Substitutions in a nanobody against a Parcubacteria R3H domain-containing protein

The starting design is a 117-residue nanobody set against an R3H domain-containing protein from the Parcubacteria group, possibly a single domain of it. All structures and binding outcomes here come from computational prediction, not measurement.

Target: MIKENKNILENNADKYYDELKSIIKNFLDKLTVEFSDIEISEDKICPIFLIKTTDSGVLIGNSGESLRALNHIIKKIFEKRFSQYDAKNKMQFSLDINGYYESKIETLKNQTRILAERARMFKSDIKMSPMNAYERMIIHAAFANYPEINTESEGEGKMRRIILKYNKNK

Starting nanobody: EVQLVESGGGLVQPGGSLRLSCAASGGSLSNGLTGWFRQAPGKEREFVAAIDPRKGSTAYADSVKGRFTISADNSKNTAYLQMNSLKPEDTAVYYCAKADRSGTEDWGQGTLVTVSS

Modelled complex:
């Protein structure tokens, strides 16, 4: 999103938003997935297309793997349809289902807080379950100032995780 | 998919300053989090700072808080790490990383910072 004033810019963005909704709706229809609405966030830099559905499990999949694939596919379809739009300035967006990403992050933060407190109480390090890079960066940022706890990333690929390390001098 | 190129590393005396840059191409920094990490010889890679370029919110490791400032210029698709009051223990290869909400991560090749008299 470029300017505050903006009827012309909003109209152009509205055109692409309508086209993107159409792509999403058509794809969900082919999957025979029922949904009630697709809401667009007010974040104009990277809008979130929030799909409201009671069929969320099949769209989200195990640990969000299906949702990640859905995001990738819809982006490729959109890019192909609008390949000549502006090669230097690709439109950014993401899809979410029923607020899955936000809920997952909040749950993760809560779990991390519990484990960090245990690490402090027992003065020992705790390994968390594997998680993706976004989740690890969220934890690094959110717990950067947590008393007596340092966060480290450890492991490779899909096995990469956060270690909550006890540090009495922090 | 996003390509990250760090620059600005070098040799500096204790108490000095450096500014690192992380230029992104092939995608936008603003659709996720951007962070700086560092790895000193013989040590594990550690978190330094992160920024959400859309919100401007930042976080810092305690070891650099008050001395380092992370920022982003969305118009240049570039993140920066301003490092002041450098200490010998800040010597490391500094890496820029981007992580989007889907879990995709991209890393730069790193830039060496040496703090020595």

Numbering runs sequentially along each chain, without an antibody scheme. The nanobody's Leu33, Phe37, Phe47, Ala59, Ala99 and Arg101 cover a helical stretch of the target that includes Ala133, Tyr134, Met137, Ile138, His140 and Ala141. Its Ser28, Asn31 and Arg54 reach target loop residues Gln92, Cys46 and Asp43, respectively. Each step substitutes nanobody residues in the running best and is compared with it.

What follows from changing serine 30 to arginine and serine 102 to glutamine? Ser30, in CDR1, grazes target Ile45 and Cys46, while Ser102, in CDR3, grazes target Arg68 and Asn132.

Result: The design scores above the start and becomes the running best. Arg30 forms a salt bridge with target Asp43 and lies against Ile45, and Gln102 hydrogen-bonds to target Asn71. Both longer side chains reach polar partners, so either could be responsible.

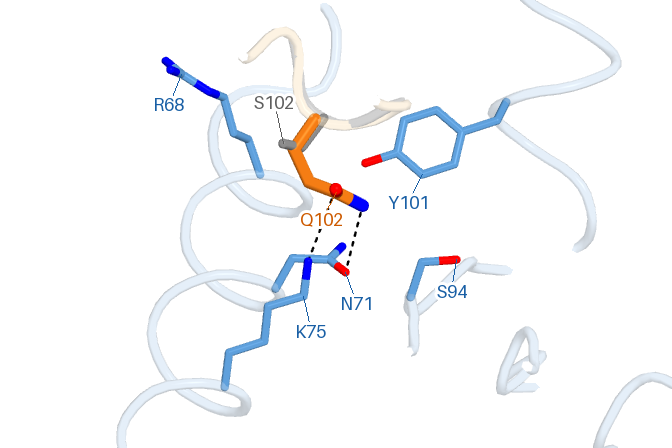
Serine 102 to glutamine near target Arg68, Asn71 and Ser94, with the old side chain gray, the new one orange and target residues blue. Here and below, any dashes link polar atoms that lie close in one sampled model; only those that persist from model to model count as bonds in the text.

How do serine 28 to asparagine and glycine 35 to tyrosine fare? In CDR1, Ser28 rests on target Gln92, and Gly35 skims target Met137.

Result: They are expected to hurt and are dropped. Asn28 adds target Ile45 and Cys46 to its contacts. Tyr35 meets target Met137 as the nanobody's Phe37 loses it, suggesting that the new ring crowds an existing contact.

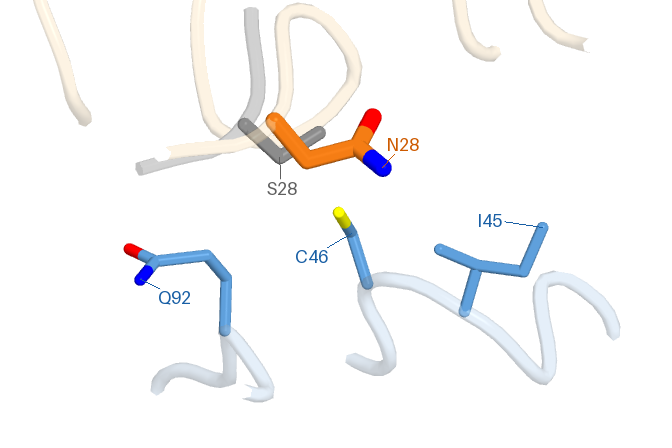
Serine 28 to asparagine near target Ile45, Cys46 and Gln92.

What about arginine 30 to leucine, arginine 101 to proline and glutamine 102 to serine? The old residues bridge to target Asp43, rest on Tyr134 and bond to Asn71, respectively.

Result: Binding is predicted to be much weaker. Pro101 lies against target Tyr101 and Tyr134, but Leu30 cannot form the salt bridge and Ser102 loses the hydrogen bond. Those two losses are the likely cost.

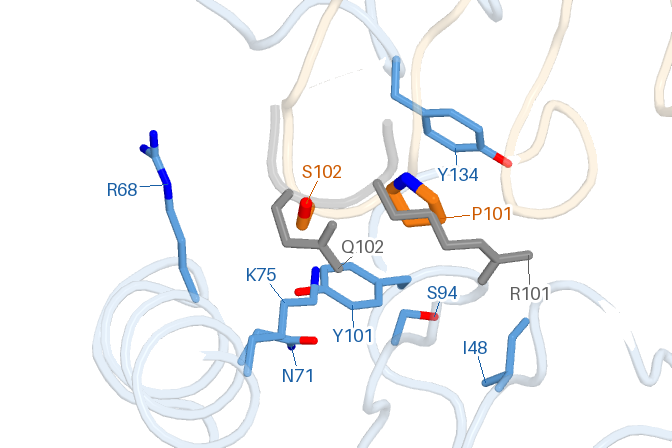
Glutamine 102 to serine and arginine 101 to proline near target Asn71, Tyr101 and Tyr134.

What happens with asparagine 31 to histidine and glycine 35 to methionine? Asn31, in CDR1, sits against target Cys46, and Gly35 has only its faint contact with target Met137.

Result: This scores below the running best. His31 keeps the same partner, while Met35 reaches target Met137 and Ala141, and the nanobody's Ala59 loses Ala141. Bulk at 35 may again be displacing a neighbour.

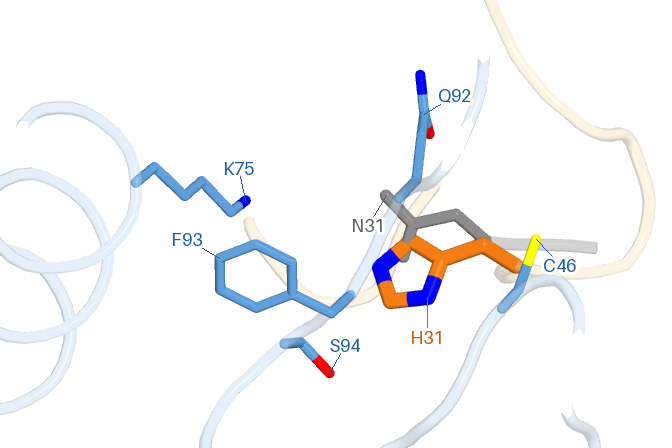
Asparagine 31 to histidine near target Cys46, Gln92 and Ser94.

What comes of glycine 27 to glutamine, glycine 32 to leucine and alanine 99 to phenylalanine? The CDR1 glycines brush target Gln92 and Tyr134, respectively, and Ala99 in CDR3 nestles against target Ala133 and Tyr134.

Result: The set is predicted to be severely damaging. No reliable binding arrangement emerges, so contacts cannot explain it. Three enlargements may overfill the space or distort the loops.

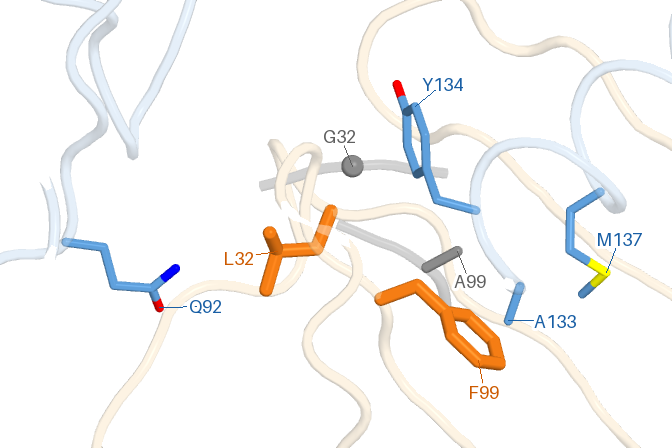
Alanine 99 to phenylalanine and glycine 32 to leucine near target Ala133, Tyr134 and Met137.

How do glycine 26 to tyrosine and aspartate 100 to asparagine compare? Gly26 in CDR1 has no stable partner, and Asp100 in CDR3 just reaches target Tyr134.

Result: They are predicted to be tolerated, with no real gain, and are not kept. Tyr26 only grazes target Lys88 and Asn100 stays peripheral, consistent with little change.

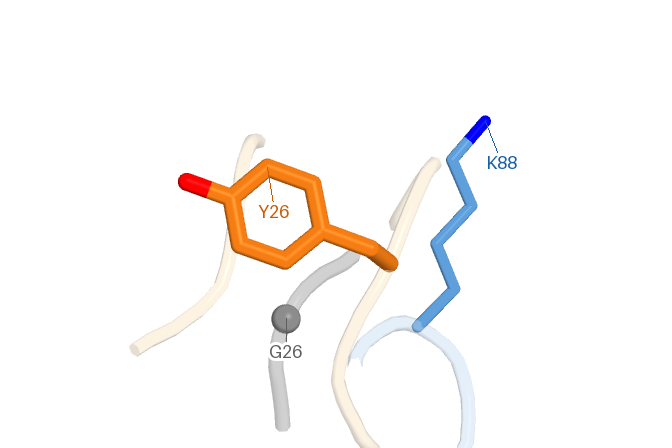
Glycine 26 to tyrosine near target Lys88.

What is the effect of arginine 30 to tryptophan with aspartate 100 to glycine? Arg30 engages target Asp43 and Ile45, while Asp100 lies at the edge of Tyr134.

Result: The design scores far below the running best. Trp30 retains target Ile45 but has no charge to pair with Asp43. Gly100 may also loosen CDR3.

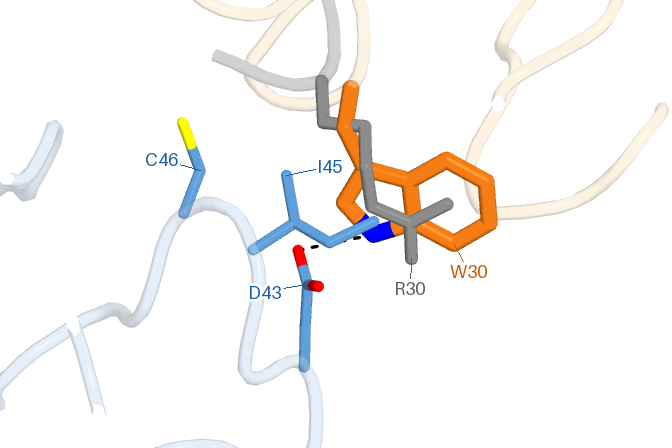
Arginine 30 to tryptophan near target Asp43, Ile45 and Cys46.

What about glycine 26 to leucine and aspartate 100 to leucine? Gly26 is clear of the target, and Asp100 skims its Tyr134.

Result: Weaker binding is predicted. Leu26 meets target Lys88 and the nanobody's Arg101 gains a salt bridge to target Glu102, while Gln102 packs less against target Asn71. Leu100 remains peripheral, and the contacts do not clearly explain the decline.

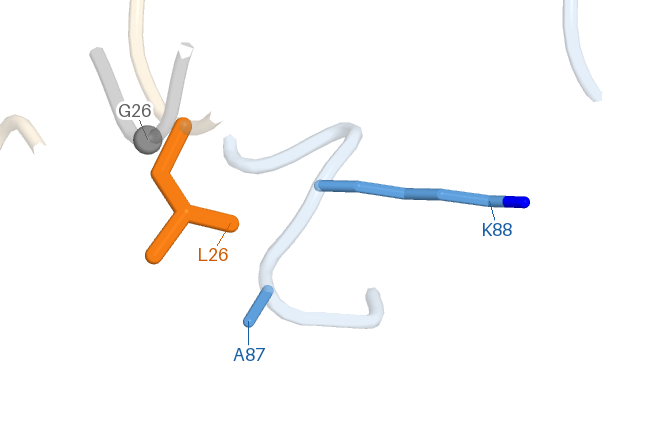
Glycine 26 to leucine near target Ala87 and Lys88.

What follows from glycine 35 to alanine and glutamate 105 to phenylalanine? Gly35 borders target Met137. Glu105, in CDR3, touches target Ala133 and in the starting design forms a salt bridge with Arg136.

Result: The pair is expected to hurt badly, and the model finds no dependable placement. Replacing an acid with an aromatic ring near target Arg136 could be the cause, as could adding even a methyl group at 35.

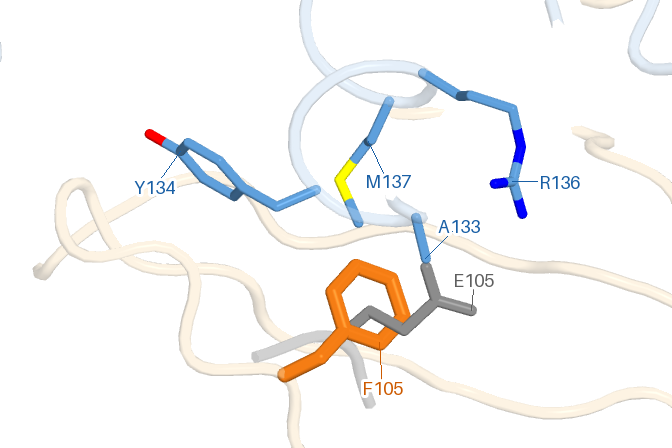
Glutamate 105 to phenylalanine near target Ala133, Arg136 and Met137.

How do arginine 30 to lysine and glycine 103 to methionine fare? Arg30 pairs with target Asp43, and Gly103 in CDR3 lightly contacts target Asn132, Ala133 and Tyr134.

Result: The nanobody is predicted to bind far more weakly. Lys30 preserves the salt bridge, and Met103 presses on target Asn132. This hints that CDR3 needs glycine's small size or flexibility, though lysine is not ruled out.

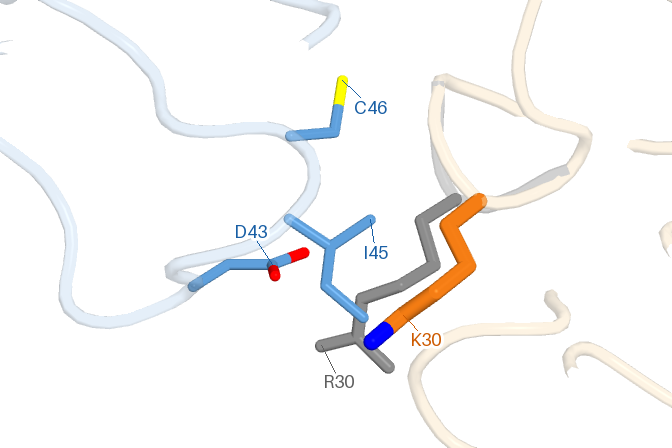
Arginine 30 to lysine near target Asp43 and Ile45.

What happens with serine 28 to glycine and threonine 34 to aspartate? Ser28 rests on target Gln92, and Thr34 in CDR1 scarcely reaches target Met137.

Result: The design scores about level, so the running best stands. Both new residues make only faint contact. Arg30 loses its salt bridge while the nanobody's Leu29 picks up target Ile45, so that bridge may be replaceable.

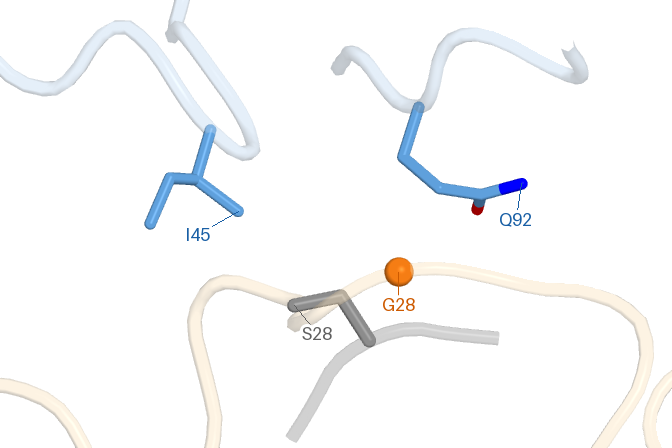
Serine 28 to glycine near target Ile45 and Gln92.

What comes of arginine 30 to isoleucine with arginine 101 to proline? Arg30 contacts target Asp43 and Ile45, and Arg101 leans on target Tyr134.

Result: These are predicted to be damaging. Pro101 again meets both target tyrosines, and Ile30 touches target Ile45 and Cys46 but gives up Asp43. The lost charge pair is a plausible reason.

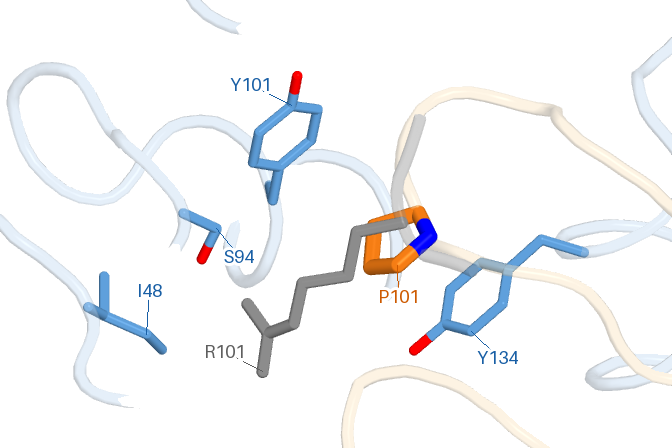
Arginine 101 to proline near target Tyr101 and Tyr134.

What about threonine 34 to valine, arginine 101 to proline and threonine 104 to asparagine? Thr34 grazes target Met137, Arg101 leans on target Tyr134, and Thr104 in CDR3 has no steady partner.

Result: The combination is predicted to be advantageous, and all three carry forward. Val34 remains marginal, Pro101 lies against target Tyr101 and Tyr134, and Asn104 hydrogen-bonds to target Arg68. Proline's ring suits aromatic neighbours and may stiffen the loop. Its earlier setbacks both involved losing Arg30, though its own contribution is not isolated.

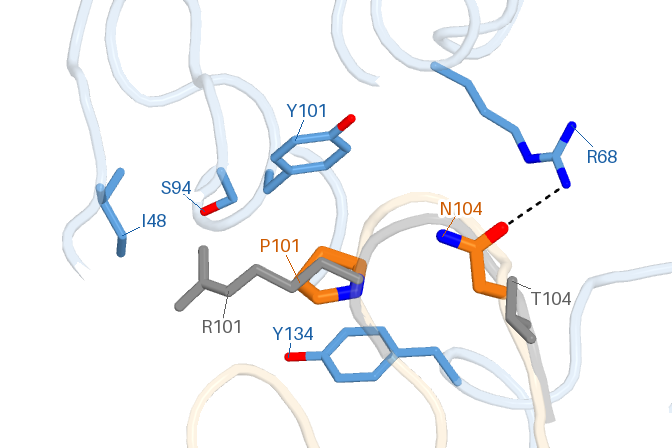
Arginine 101 to proline and threonine 104 to asparagine near target Arg68, Tyr101 and Tyr134.

How do glycine 32 to leucine and alanine 99 to valine compare? Gly32 brushes target Tyr134, and Ala99 fits against target Ala133 and Tyr134.

Result: They score far below the new running best. Val99 adds target Met137, but Leu32 finds no lasting contact. As with the earlier enlargement of both positions, crowding or a distorted loop seems likely.

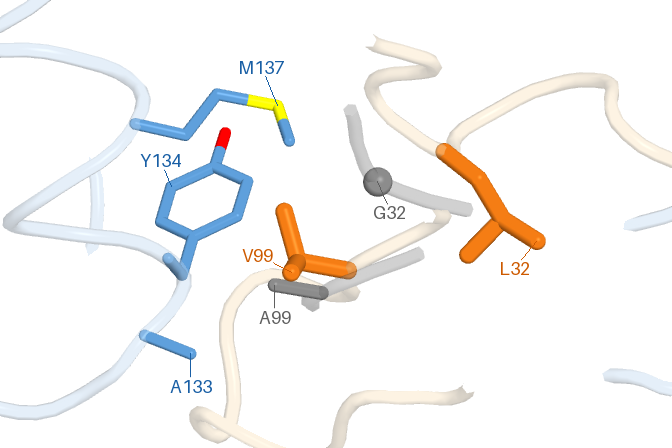
Alanine 99 to valine and glycine 32 to leucine near target Ala133, Tyr134 and Met137.

What is the effect of serine 28 to glycine and proline 101 to aspartate? Ser28 now only skims target Ile45, Cys46 and Gln92, while Pro101 contacts the two target tyrosines.

Result: The change is expected to hurt. Asp101 hydrogen-bonds to target Ser94 but abandons the aromatic packing. Since Gly28 was tolerated in an earlier pair, aspartate is the likelier cause.

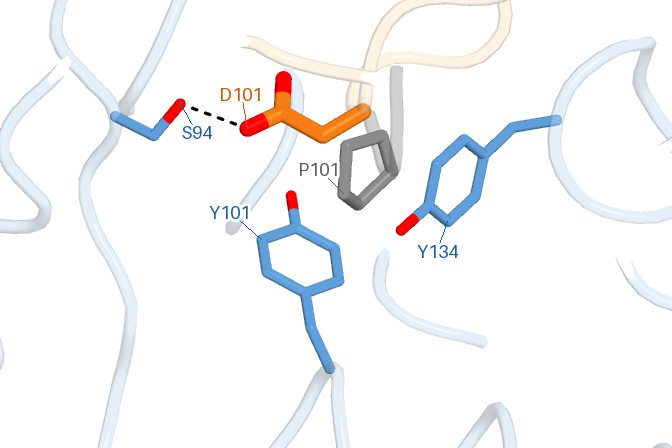
Proline 101 to aspartate near target Ser94, Tyr101 and Tyr134.

What follows from serine 28 to leucine and valine 34 to methionine? Ser28 lightly touches target Ile45, Cys46 and Gln92, and Val34 is just within reach of Met137.

Result: Predicted binding is essentially unchanged, and neither is kept. Leu28 settles against target Cys46 and Gln92, while Met34 stays marginal. Extra nonpolar bulk here seems to offer little.

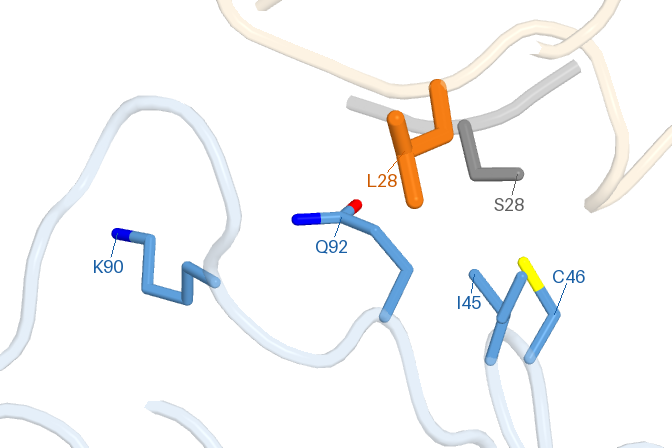
Serine 28 to leucine near target Ile45, Cys46 and Gln92.

What happens with serine 28 to threonine and asparagine 31 to tyrosine? Ser28 has the same faint contacts, and Asn31 sits against target Cys46.

Result: The design is predicted to bind more tightly and becomes the running best. Thr28 fits against target Ile45, Cys46 and Gln92. Tyr31 keeps Cys46 and hydrogen-bonds to target Ser94, as does the nanobody's Gln102. Tyrosine's long reach and hydroxyl probably suit this strand, although threonine may share the credit.

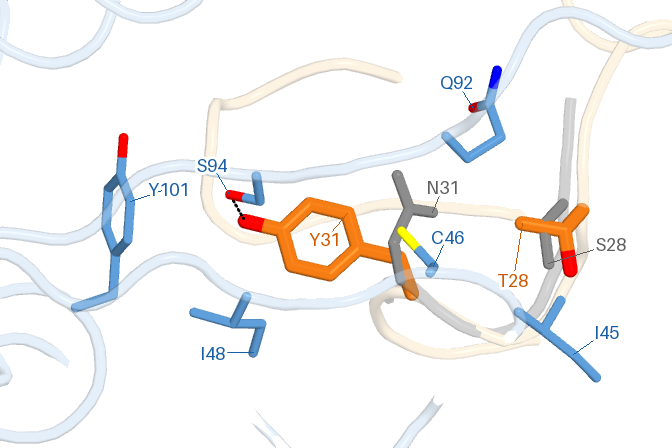
Asparagine 31 to tyrosine and serine 28 to threonine near target Ile45, Cys46, Gln92 and Ser94.

How do arginine 30 to serine, proline 101 to arginine and glutamine 102 to serine fare? Arg30 pairs with target Asp43, Pro101 contacts the target tyrosines, and Gln102 bonds to target Arg68, Asn71 and Ser94.

Result: These reversions are predicted to be highly damaging and are discarded. Arg101 still touches both tyrosines, but Ser30 loses the salt bridge, Ser102 keeps only Ser94, and Asn104 loses target Arg68. The thinner polar network probably explains the drop.

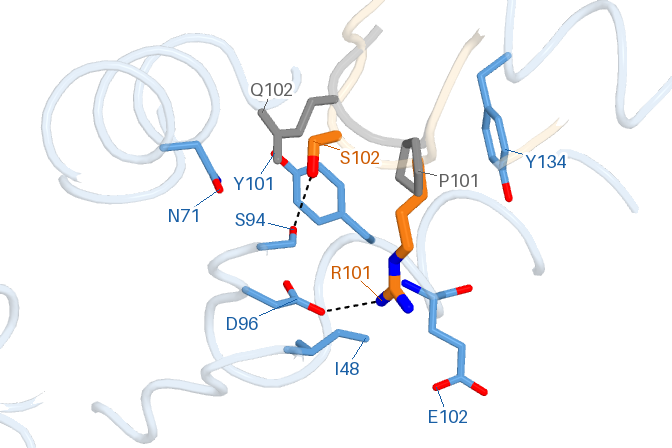
Glutamine 102 to serine and proline 101 to arginine near target Asn71, Ser94, Tyr101 and Tyr134.

The best design overall carries Thr28, Arg30, Tyr31, Val34, Pro101, Gln102 and Asn104. It scores far above the start, and its interface is predicted with confidence.

Final nanobody: EVQLVESGGGLVQPGGSLRLSCAASGGTLRYGLVGWFRQAPGKEREFVAAIDPRKGSTAYADSVKGRFTISADNSKNTAYLQMNSLKPEDTAVYYCAKADPQGNEDWGQGTLVTVSS

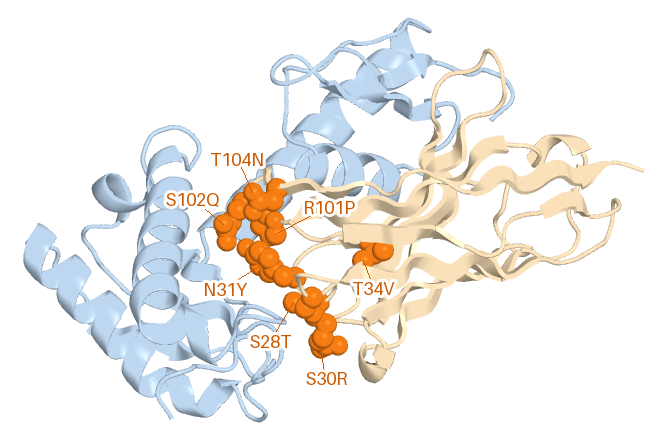
The final complex, with the target pale blue, the nanobody pale orange and side chains that differ from the start as orange spheres.

For this target, the predictions favor a nonpolar core with polar contacts around it. The nanobody's Leu33, Phe37, Phe47, Ala59 and Ala99 cover the target helix from Ala133 to Ala141, and Pro101 meets target Tyr101 and Tyr134. In CDR1, the predictions favor threonine at 28 against the target's loops, arginine at 30 for target Asp43, which Arg54 also engages, and tyrosine at 31 for target Cys46 and Ser94. In CDR3, they favor amides at 102 and 104 that can hydrogen-bond to target Arg68, Asn71 and Ser94.

They disfavor replacing Arg30, shortening Gln102, putting an acid at 101 or an aromatic ring at 105, and enlarging Gly32, Gly35, Ala99 or Gly103. Position 34 appears permissive. Because substitutions always came in groups, each of these preferences remains an inference.